The binder, an antibody Fv, covers a surface of strands and adjoining loops on a ChsH2 C-terminal OB-fold domain-containing protein from Bacillales. Read every effect on binding as a prediction, since the structures and outcomes are computed, not measured.

Target sequence: MKVYQCAHCEYASVSSKYRCPSCGTGSLQEQEVSSKGSVYSYTDIHIAPAEFAHLAPYTVVLVQLDEAKVKVTVRMNSEVSIGDAVDLDHVENGAYVYTK

Starting design: VH: EVQLQQSGPELVKPGASVKVSCKASGYDSDDYLIYWVKQSHGKSLEWIGYILPEFGMISYNQKFKGKATLTVDKSSSTAFMHLNSLTSEDSAVYYCAREDLGFVFYEIYWGQGTSVTVSS VL: DIVLTQSPASLAVSLGQRATISCKASQSLKYSKFNELNWYQQKPGQPPKLLIYAASKLQSAIPARFSGSGSGTDFTLNIHPVQEEDAATYYCQQDLADPETFGGGTKLEIK

Predicted structure:
């Protein structure tokens, strides 16, 4: 999983930005971190709006990464419990999809 | 820097309801949690729950289920906590706090607090 | 719920000396290579101010006289040298498990 770190200040995020939102002056540099983590919290999404047609029952999961103190929002298509060990499966249309 | 502005003090009677607001300014993030915290006079802090506005994720401390309802208006960047059926035990200072997600270091921002006083 | 027990409940420390505050958790706060314990300072009429996160990491703009140590269930906040503006109540807080919980607080007075 990629992390974007400011060359000028301590800002670092899993979201890519054109420039550092904290200091406004630094560019962000890529680095890799493990995508492995555990389920911190989750909610089930049952809404399937007609304009999206692709919406299926899925779970939004807040994952605490194992090797960086970072919480990330991901999608999972399986049942989860708080504390489950999970990892990145793939990226779909800009969204992280995780699995057990 | 994120700043959180909470609504003003509330003096209410037992059995009433109150809605505390928490408006964020000066931020550029779509992924964040808004926590709500209760502090009774001279006592420690208790997490009430949190909301993730982007996806409508809500978690309540079991102690506050049925007492507190958390909502957000994304268009105004304002989070709300509704407290119902107020008693003297609900008199406290209530804080909102924001944790931005996806950051490698821990960042949390606090509102100034809202005093709620329930008196007969 | 994870119970955090702080000791002492209050202490008075002379200017320039060391203040030591203990926090004991009812279960291990270790997650992977981190300990999910934070330290807050709170002055009357103010919101809590984060000092230390992940047991030992100093928050931005916090003076280096604040330090955190410990792992598992036993944690310590040290303030050395203590200054007059350090008079406050200090709370440990865990963010390992929902619901997140706080210790009972330790009031520091400067004598």
């Amino acid at each position: 999983m990629k992390v974007y770190q400011c060359a000028h200040c301590e800002y670092a995020s899993v979201s890519s930005k054109y420039r550092c939102p904290s200091c406004g002056t630094g560019s962000l540099q890529e680095q890799e971190v493990s995508s492995k983590g555990s389920v911190y919290s989750y909610t089930d999404i049952h809404i399937a709006p007609a304009e999206f047609a692709h919406l299926a029952p899925y779970t939004v999961v807040l994952v605490q990464l194992d090797e960086a103190k970072v919480k990330v929002t991901v999608r999972m298509n399986s049942e989860v419990s708080i504390g489950d060990a999970v990892d990145l499966d793939h990226v779909e249309n800009g969204a992280y999809v995780y699995t057990k | 820097e994120v700043q959180l502005q909470q609504s003003g003090p509330e003096l209410v009677k037992p059995g009433a309801s109150v809605k505390v607001s928490c408006k964020a300014s000066g931020y550029d993030s779509d992924d964040y949690l808004i926590y709500w915290v209760k502090q009774s006079h001279g006592k420690s802090l208790e997490w009430i729950g949190y909301i993730l506005p982007e996806f409508g994720m809500i978690s309540y401390n079991q102690k506050f289920k049925g007492k507190a309802t958390l909502t957000v208006d994304k268009s105004s960047s304002t989070a709300f906590m509704h407290l119902n059926s107020l008693t003297s035990e609900d008199s406290a200072v209530y804080y909102c706090a924001r944790e931005d997600l996806g950051f490698v270091f821990y960042e949390i921002y606090w509102g100034q607090g809202t005093s709620v006083t329930v008196s007969s | 719920d994870i119970v955090l027990t702080q000791s002492p409940a209050s202490l008075a420390v002379s200017l320039g000396q060391r203040a030591t505050i203990s926090c004991k958790a009812s279960q291990s706060l270790k997650y992977s290579k981190f300990n999910e314990l934070n330290w807050y300072q709170q002055k009357p009429g103010q919101p809590p101010k984060l000092l230390i996160y992940a047991a030992s990491k100093l928050q931005s703009a916090i003076p280096a006289r604040f330090s955190g140590s410990g792992s598992g269930t036993d944690f310590t906040l040290n303030i050395h040298p203590v200054q007059e503006e350090d008079a406050a109540t200090y709370y440990c807080q865990q963010d390992l498990a929902d619901p997140e919980t706080f210790g009972g607080g330790t009031k520091l007075e400067i004598k």

H: and L: mark the binder's heavy and light chains, each numbered sequentially, and unprefixed residues belong to the target. Each candidate is built on and compared with the reference, the best design so far.

What does L:Y31M do in CDR-L1, where the tyrosine lies against Ser38, Gln64 and Asp66 and hydrogen-bonds to them? It is predicted to be tolerated, and the reference stands. Methionine still touches Ser38 and Gln64 but makes no hydrogen bonds. New bonds from L:Asp98 to Tyr40 and Ser41 may offset the loss.

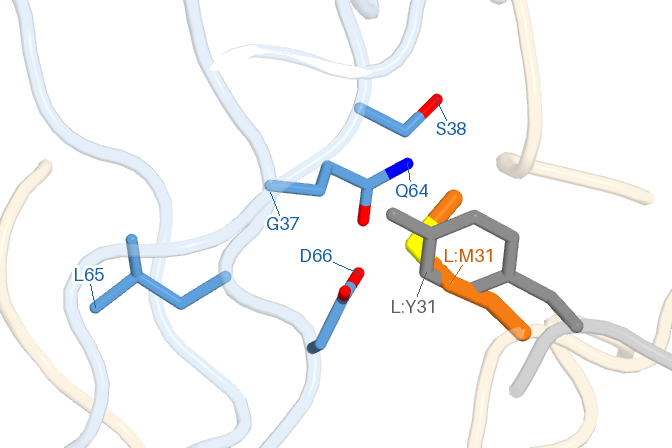
L:Y31M near Ser38, Gln64 and Asp66, with the old side chain gray, the new one orange and target residues blue. These views use one predicted model apiece and draw its polar contacts as dashes; the text follows the consensus of the predictions, so the two can differ.

In CDR-H3, the backbone of H:Gly102 hydrogen-bonds to Ser13, Val14 and Lys71; how does H:G102R fare? It is expected to reduce affinity and is dropped. The complex cannot be modeled reliably, but a long side chain may crowd this close backbone pairing.

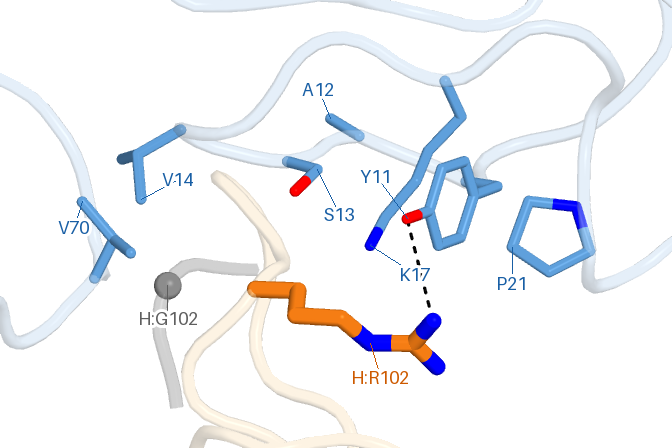
H:G102R beside Ser13, Val14 and Lys17.

What follows from H:F55Y + H:M57V + H:F105Y + L:Y31F? In CDR-H2, H:Phe55 touches Val60 and Thr73, while H:Met57 spans Ser41 to Thr43 and Val60 to Leu62. H:Phe105 meets Glu10 and Tyr11, and L:Tyr31 bonds as above. The set is predicted to be damaging and is discarded. No dependable pose emerges to show which substitution is responsible.

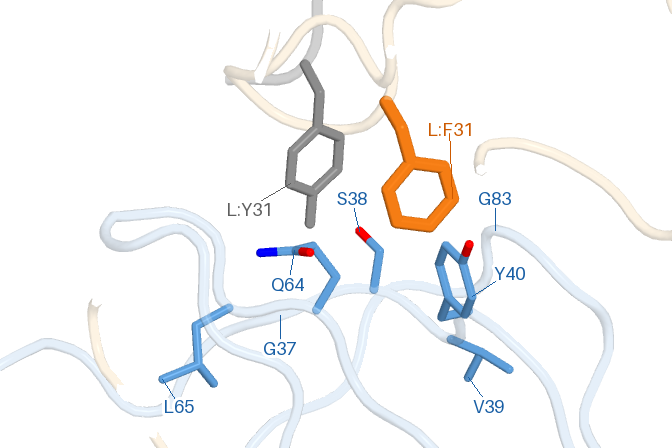
L:Y31F near Ser38, Gln64 and Leu65.

How does H:F105I affect a CDR-H3 position resting against Glu10 and Tyr11? Predicted affinity is essentially unchanged, so the reference stays. Isoleucine reaches the same residues, suggesting that this contact needs no aromatic ring.

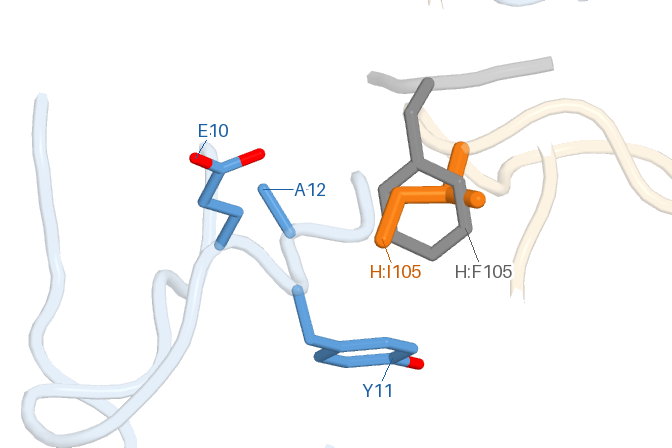
H:F105I beside Glu10 and Tyr11.

What about H:I34M + H:M57L + L:Y31F + L:E100Y? H:Ile34 has no stable contact, H:Met57 and L:Tyr31 sit as before, and L:Glu100 in CDR-L3 hydrogen-bonds to Tyr40. The combination is predicted to be tolerated, without displacing the reference. H:Met34 stays off the target, H:Leu57 keeps only Ser41 to Thr43, and L:Phe31 only Ser38. L:Tyr100 both bonds to and leans on Tyr40, perhaps compensating.

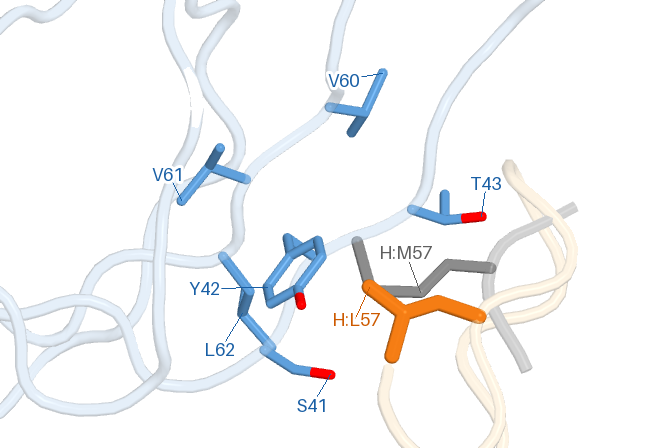
H:M57L near Ser41, Tyr42 and Thr43.

H:Phe103 lies against Tyr11 and Ser13, and L:Asp95 forms a salt bridge with Lys69; what comes of H:F103W + L:D95H? A large drop in affinity is expected, and the pair is rejected. With no trustworthy pose, crowding by tryptophan and loss of the negative charge both remain possible causes.

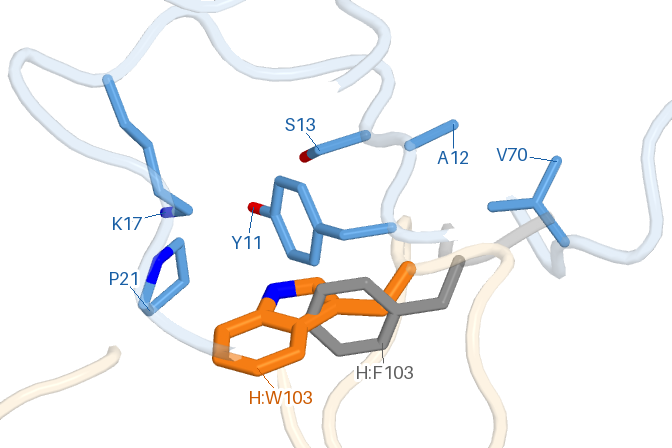
H:F103W near Tyr11 and Ser13.

What happens with H:V104Y in CDR-H3, where valine touches only Ala12 and pairs with its backbone? This is predicted to be advantageous and becomes the reference. Tyrosine keeps the pairing and extends to Val3, Val33, Leu65, Ala68 and Val70. Its ring probably fills a hydrophobic pocket that valine leaves largely empty.

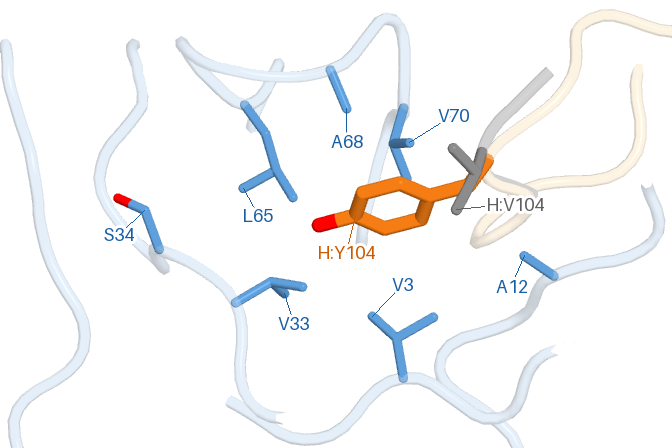
H:V104Y among Val3, Ala12, Val33, Leu65, Ala68 and Val70.

Next door, how does H:F103L fare in place of the ring on Tyr11 and Ser13? It is expected to enhance affinity and is carried forward. Leucine touches just Tyr11 here, and H:Leu101 loses Leu62. The contacts do not explain the gain, though a smaller hydrophobic group may fit more easily.

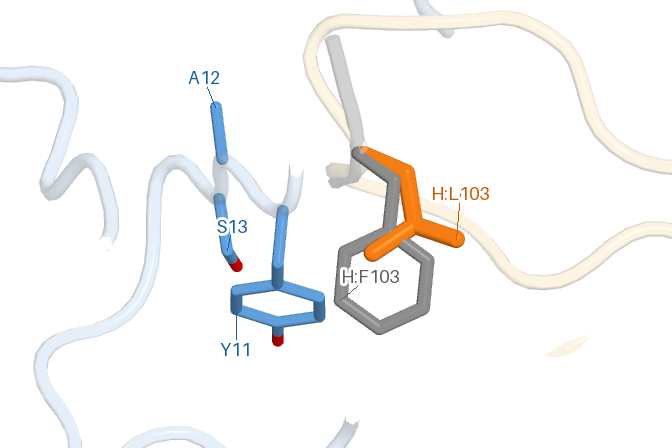
H:F103L beside Tyr11 and Ser13.

What is the effect of H:Y27T in CDR-H1, where tyrosine rests on Pro21? The model predicts that it is tolerated, and the reference is retained. Threonine makes no lasting contact, while H:Leu52 gains Thr73 and H:Leu101 regains Leu62. The Pro21 contact seems dispensable.

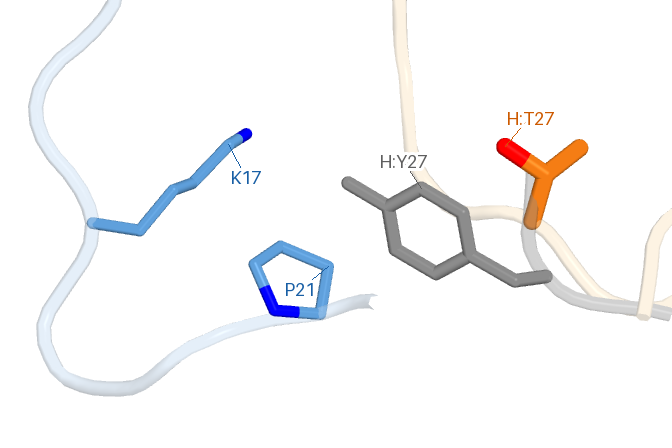
H:Y27T near Lys17 and Pro21.

How does H:Y104L compare with the tyrosine lodged among Val3, Ala12, Val33, Ala68 and Val70? Reduced affinity is expected, so tyrosine stays. Leucine keeps the backbone pairing and adds Ser13 but misses Val33 and Ala68. Elsewhere, H:Asp31 loses its bond to Thr73 and H:Tyr106 leaves Lys69. The pocket apparently needs reach as well as hydrophobicity.

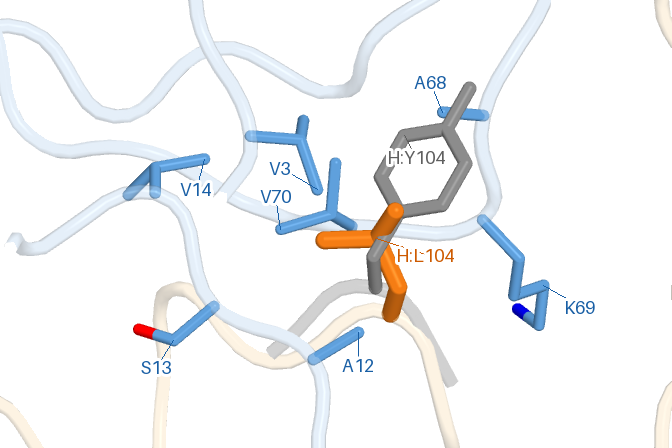
H:Y104L among Val3, Ala12, Ser13 and Val70.

What results from H:F55A + H:F105Q, replacing one ring on Val60 and Thr73 and another now touching only Tyr11? Together they are predicted to be advantageous, and both enter the reference. Alanine retains Val60, and glutamine hydrogen-bonds to Glu10. A polar group may suit that loop, but neither substitution is tested alone.

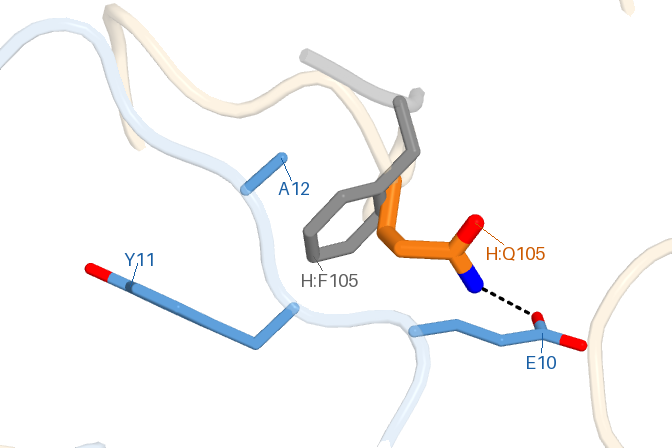
H:F105Q beside Glu10 and Tyr11.

Where does H:M57L + H:I58T + H:E107K + L:E100Q lead? H:Met57 spans Ser41 to Thr43 and Val60 to Leu62, L:Glu100 bonds to Tyr40, and H:Ile58 and H:Glu107 make no persistent contact. The set is expected to enhance affinity and is adopted. H:Leu57 holds Ser41 to Thr43 and Leu62, while H:Thr58 and H:Lys107 stay off the target. L:Gln100 keeps the Tyr40 bond, joined by L:Asp98 and the L:Asp95 backbone. This richer network may help, though the credit cannot be divided.

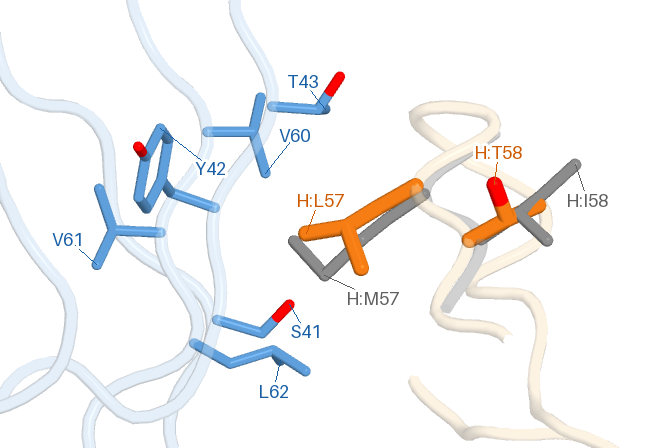
H:M57L + H:I58T near Ser41, Tyr42, Thr43 and Leu62.

What does H:L101Q do in CDR-H3, where leucine lies along Lys71? It is predicted to be severely damaging and is not kept. Glutamine touches Val70 and Lys71 and bonds to the Lys71 backbone, but H:Gly102 loses its bonds to Ser13 and Val14, and H:Asp31 its bond to Thr73. The new polar contact probably pulls the loop out of position.

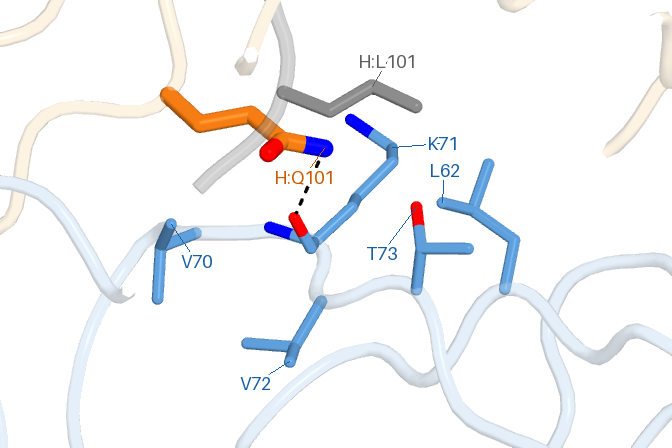
H:L101Q near Val70, Lys71 and Thr73.

How does H:G102E + H:L103Q + L:Y31T + L:F34A perform? H:Gly102 bonds to Ser13, Val14 and Lys71, H:Leu103 touches Tyr11 and Ser13, L:Tyr31 grips Ser38, Gln64 and Asp66, and L:Phe34 covers Ala68 and Lys69. Affinity is expected to fall, leaving the reference in place. H:Glu102 gains a salt bridge with Lys17 and side-chain bonds to Ser13 and Ser15 but loses Lys71, and H:Gln103 keeps only Tyr11. L:Thr31, L:Ala34 and their neighbor L:Ser32 all lose contact, which may outweigh the gains.

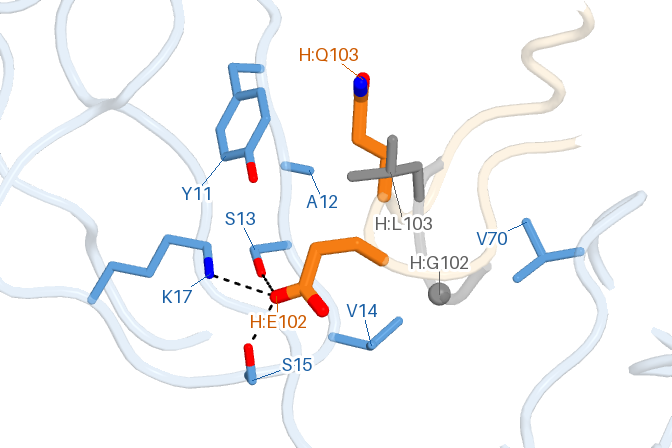
H:G102E + H:L103Q near Tyr11, Ser13, Ser15 and Lys17.

What is the outcome of H:A55F + H:L103F + H:Q105F + L:Q100Y? H:Ala55 touches Val60, H:Leu103 meets Tyr11 and Ser13, H:Gln105 bonds to the Glu10 backbone, and L:Gln100 to Tyr40. The prediction is that this is highly damaging, so it is set aside. The rings keep most contacts and H:Phe55 adds Ile45, but H:Phe105 trades Glu10 for Tyr11, and L:Asp95 and L:Asp98 release Tyr40. Undoing earlier gains and losing these hydrogen bonds plausibly both contribute.

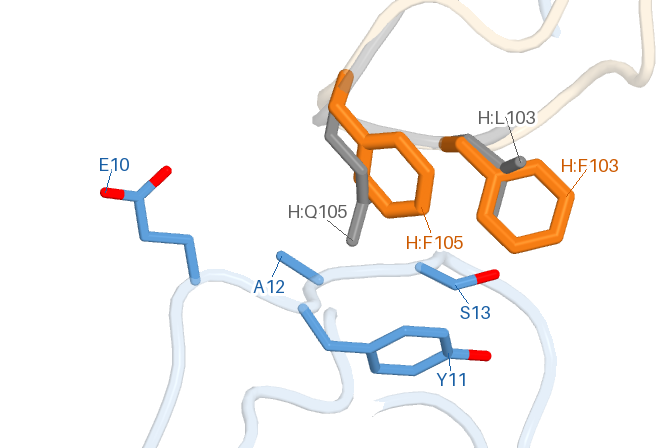
H:L103F + H:Q105F beside Glu10, Tyr11 and Ser13.

What comes of H:L57V + H:Y104V + H:Q105Y + L:S32A? H:Leu57 covers Ser41 to Thr43 and Leu62, H:Tyr104 fills its pocket, H:Gln105 bonds to Glu10, and L:Ser32 to the Asp66 backbone. The candidate is expected to reduce affinity sharply and is rejected. H:Val57 reaches only Thr43, H:Val104 only Val3 and Ala12, and both hydrogen bonds disappear. The emptied pocket probably contributes, given the earlier single substitutions there.

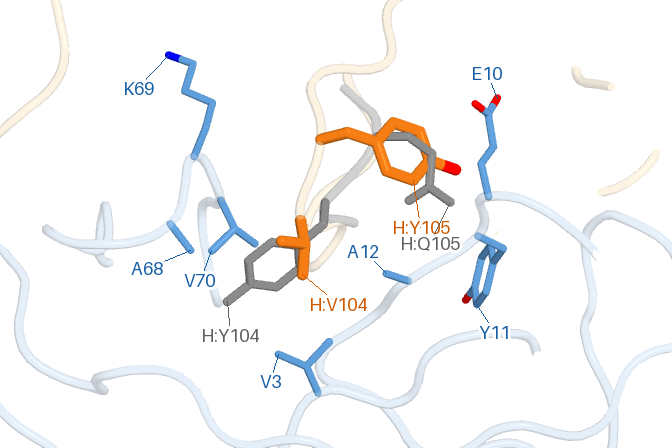
H:Y104V + H:Q105Y near Val3, Glu10, Tyr11 and Ala12.

The best design overall carries H:F55A + H:M57L + H:I58T + H:F103L + H:V104Y + H:F105Q + H:E107K + L:E100Q. Its interface is modeled with confidence, and it is predicted to bind far better than the starting design.

Final design: VH: EVQLQQSGPELVKPGASVKVSCKASGYDSDDYLIYWVKQSHGKSLEWIGYILPEAGLTSYNQKFKGKATLTVDKSSSTAFMHLNSLTSEDSAVYYCAREDLGLYQYKIYWGQGTSVTVSS VL: DIVLTQSPASLAVSLGQRATISCKASQSLKYSKFNELNWYQQKPGQPPKLLIYAASKLQSAIPARFSGSGSGTDFTLNIHPVQEEDAATYYCQQDLADPQTFGGGTKLEIK

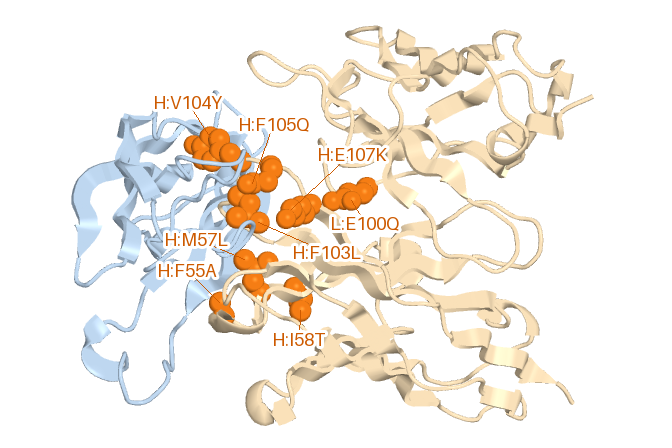
The whole final complex, with the target pale blue, the binder pale orange and side chains that differ from the start as orange spheres.

The predictions favor a binder anchored by CDR-H3: H:Tyr104 in the pocket around Val3, Ala12, Ala68 and Val70, nonpolar H:Leu101 along Lys71, H:Gly102 bonding through its backbone, and leucine rather than phenylalanine at H:103. With evidence only from combined substitutions, they also favor small H:Ala55, H:Leu57 across Ser41 to Thr43, polar H:Gln105 at Glu10, and L:Gln100 among the hydrogen bonds to Tyr40. Acidic H:Glu99, L:Glu36 and L:Asp95 pair with Lys71 and Lys69, though none is tested alone, and L:31 accepts a sizable side chain without its hydrogen bonds. The predictions argue against valine or leucine at H:104, glutamine at H:101, arginine at H:102, shrinking L:31 and L:34 together, and restoring the phenylalanines at H:55, H:103 and H:105 as a group.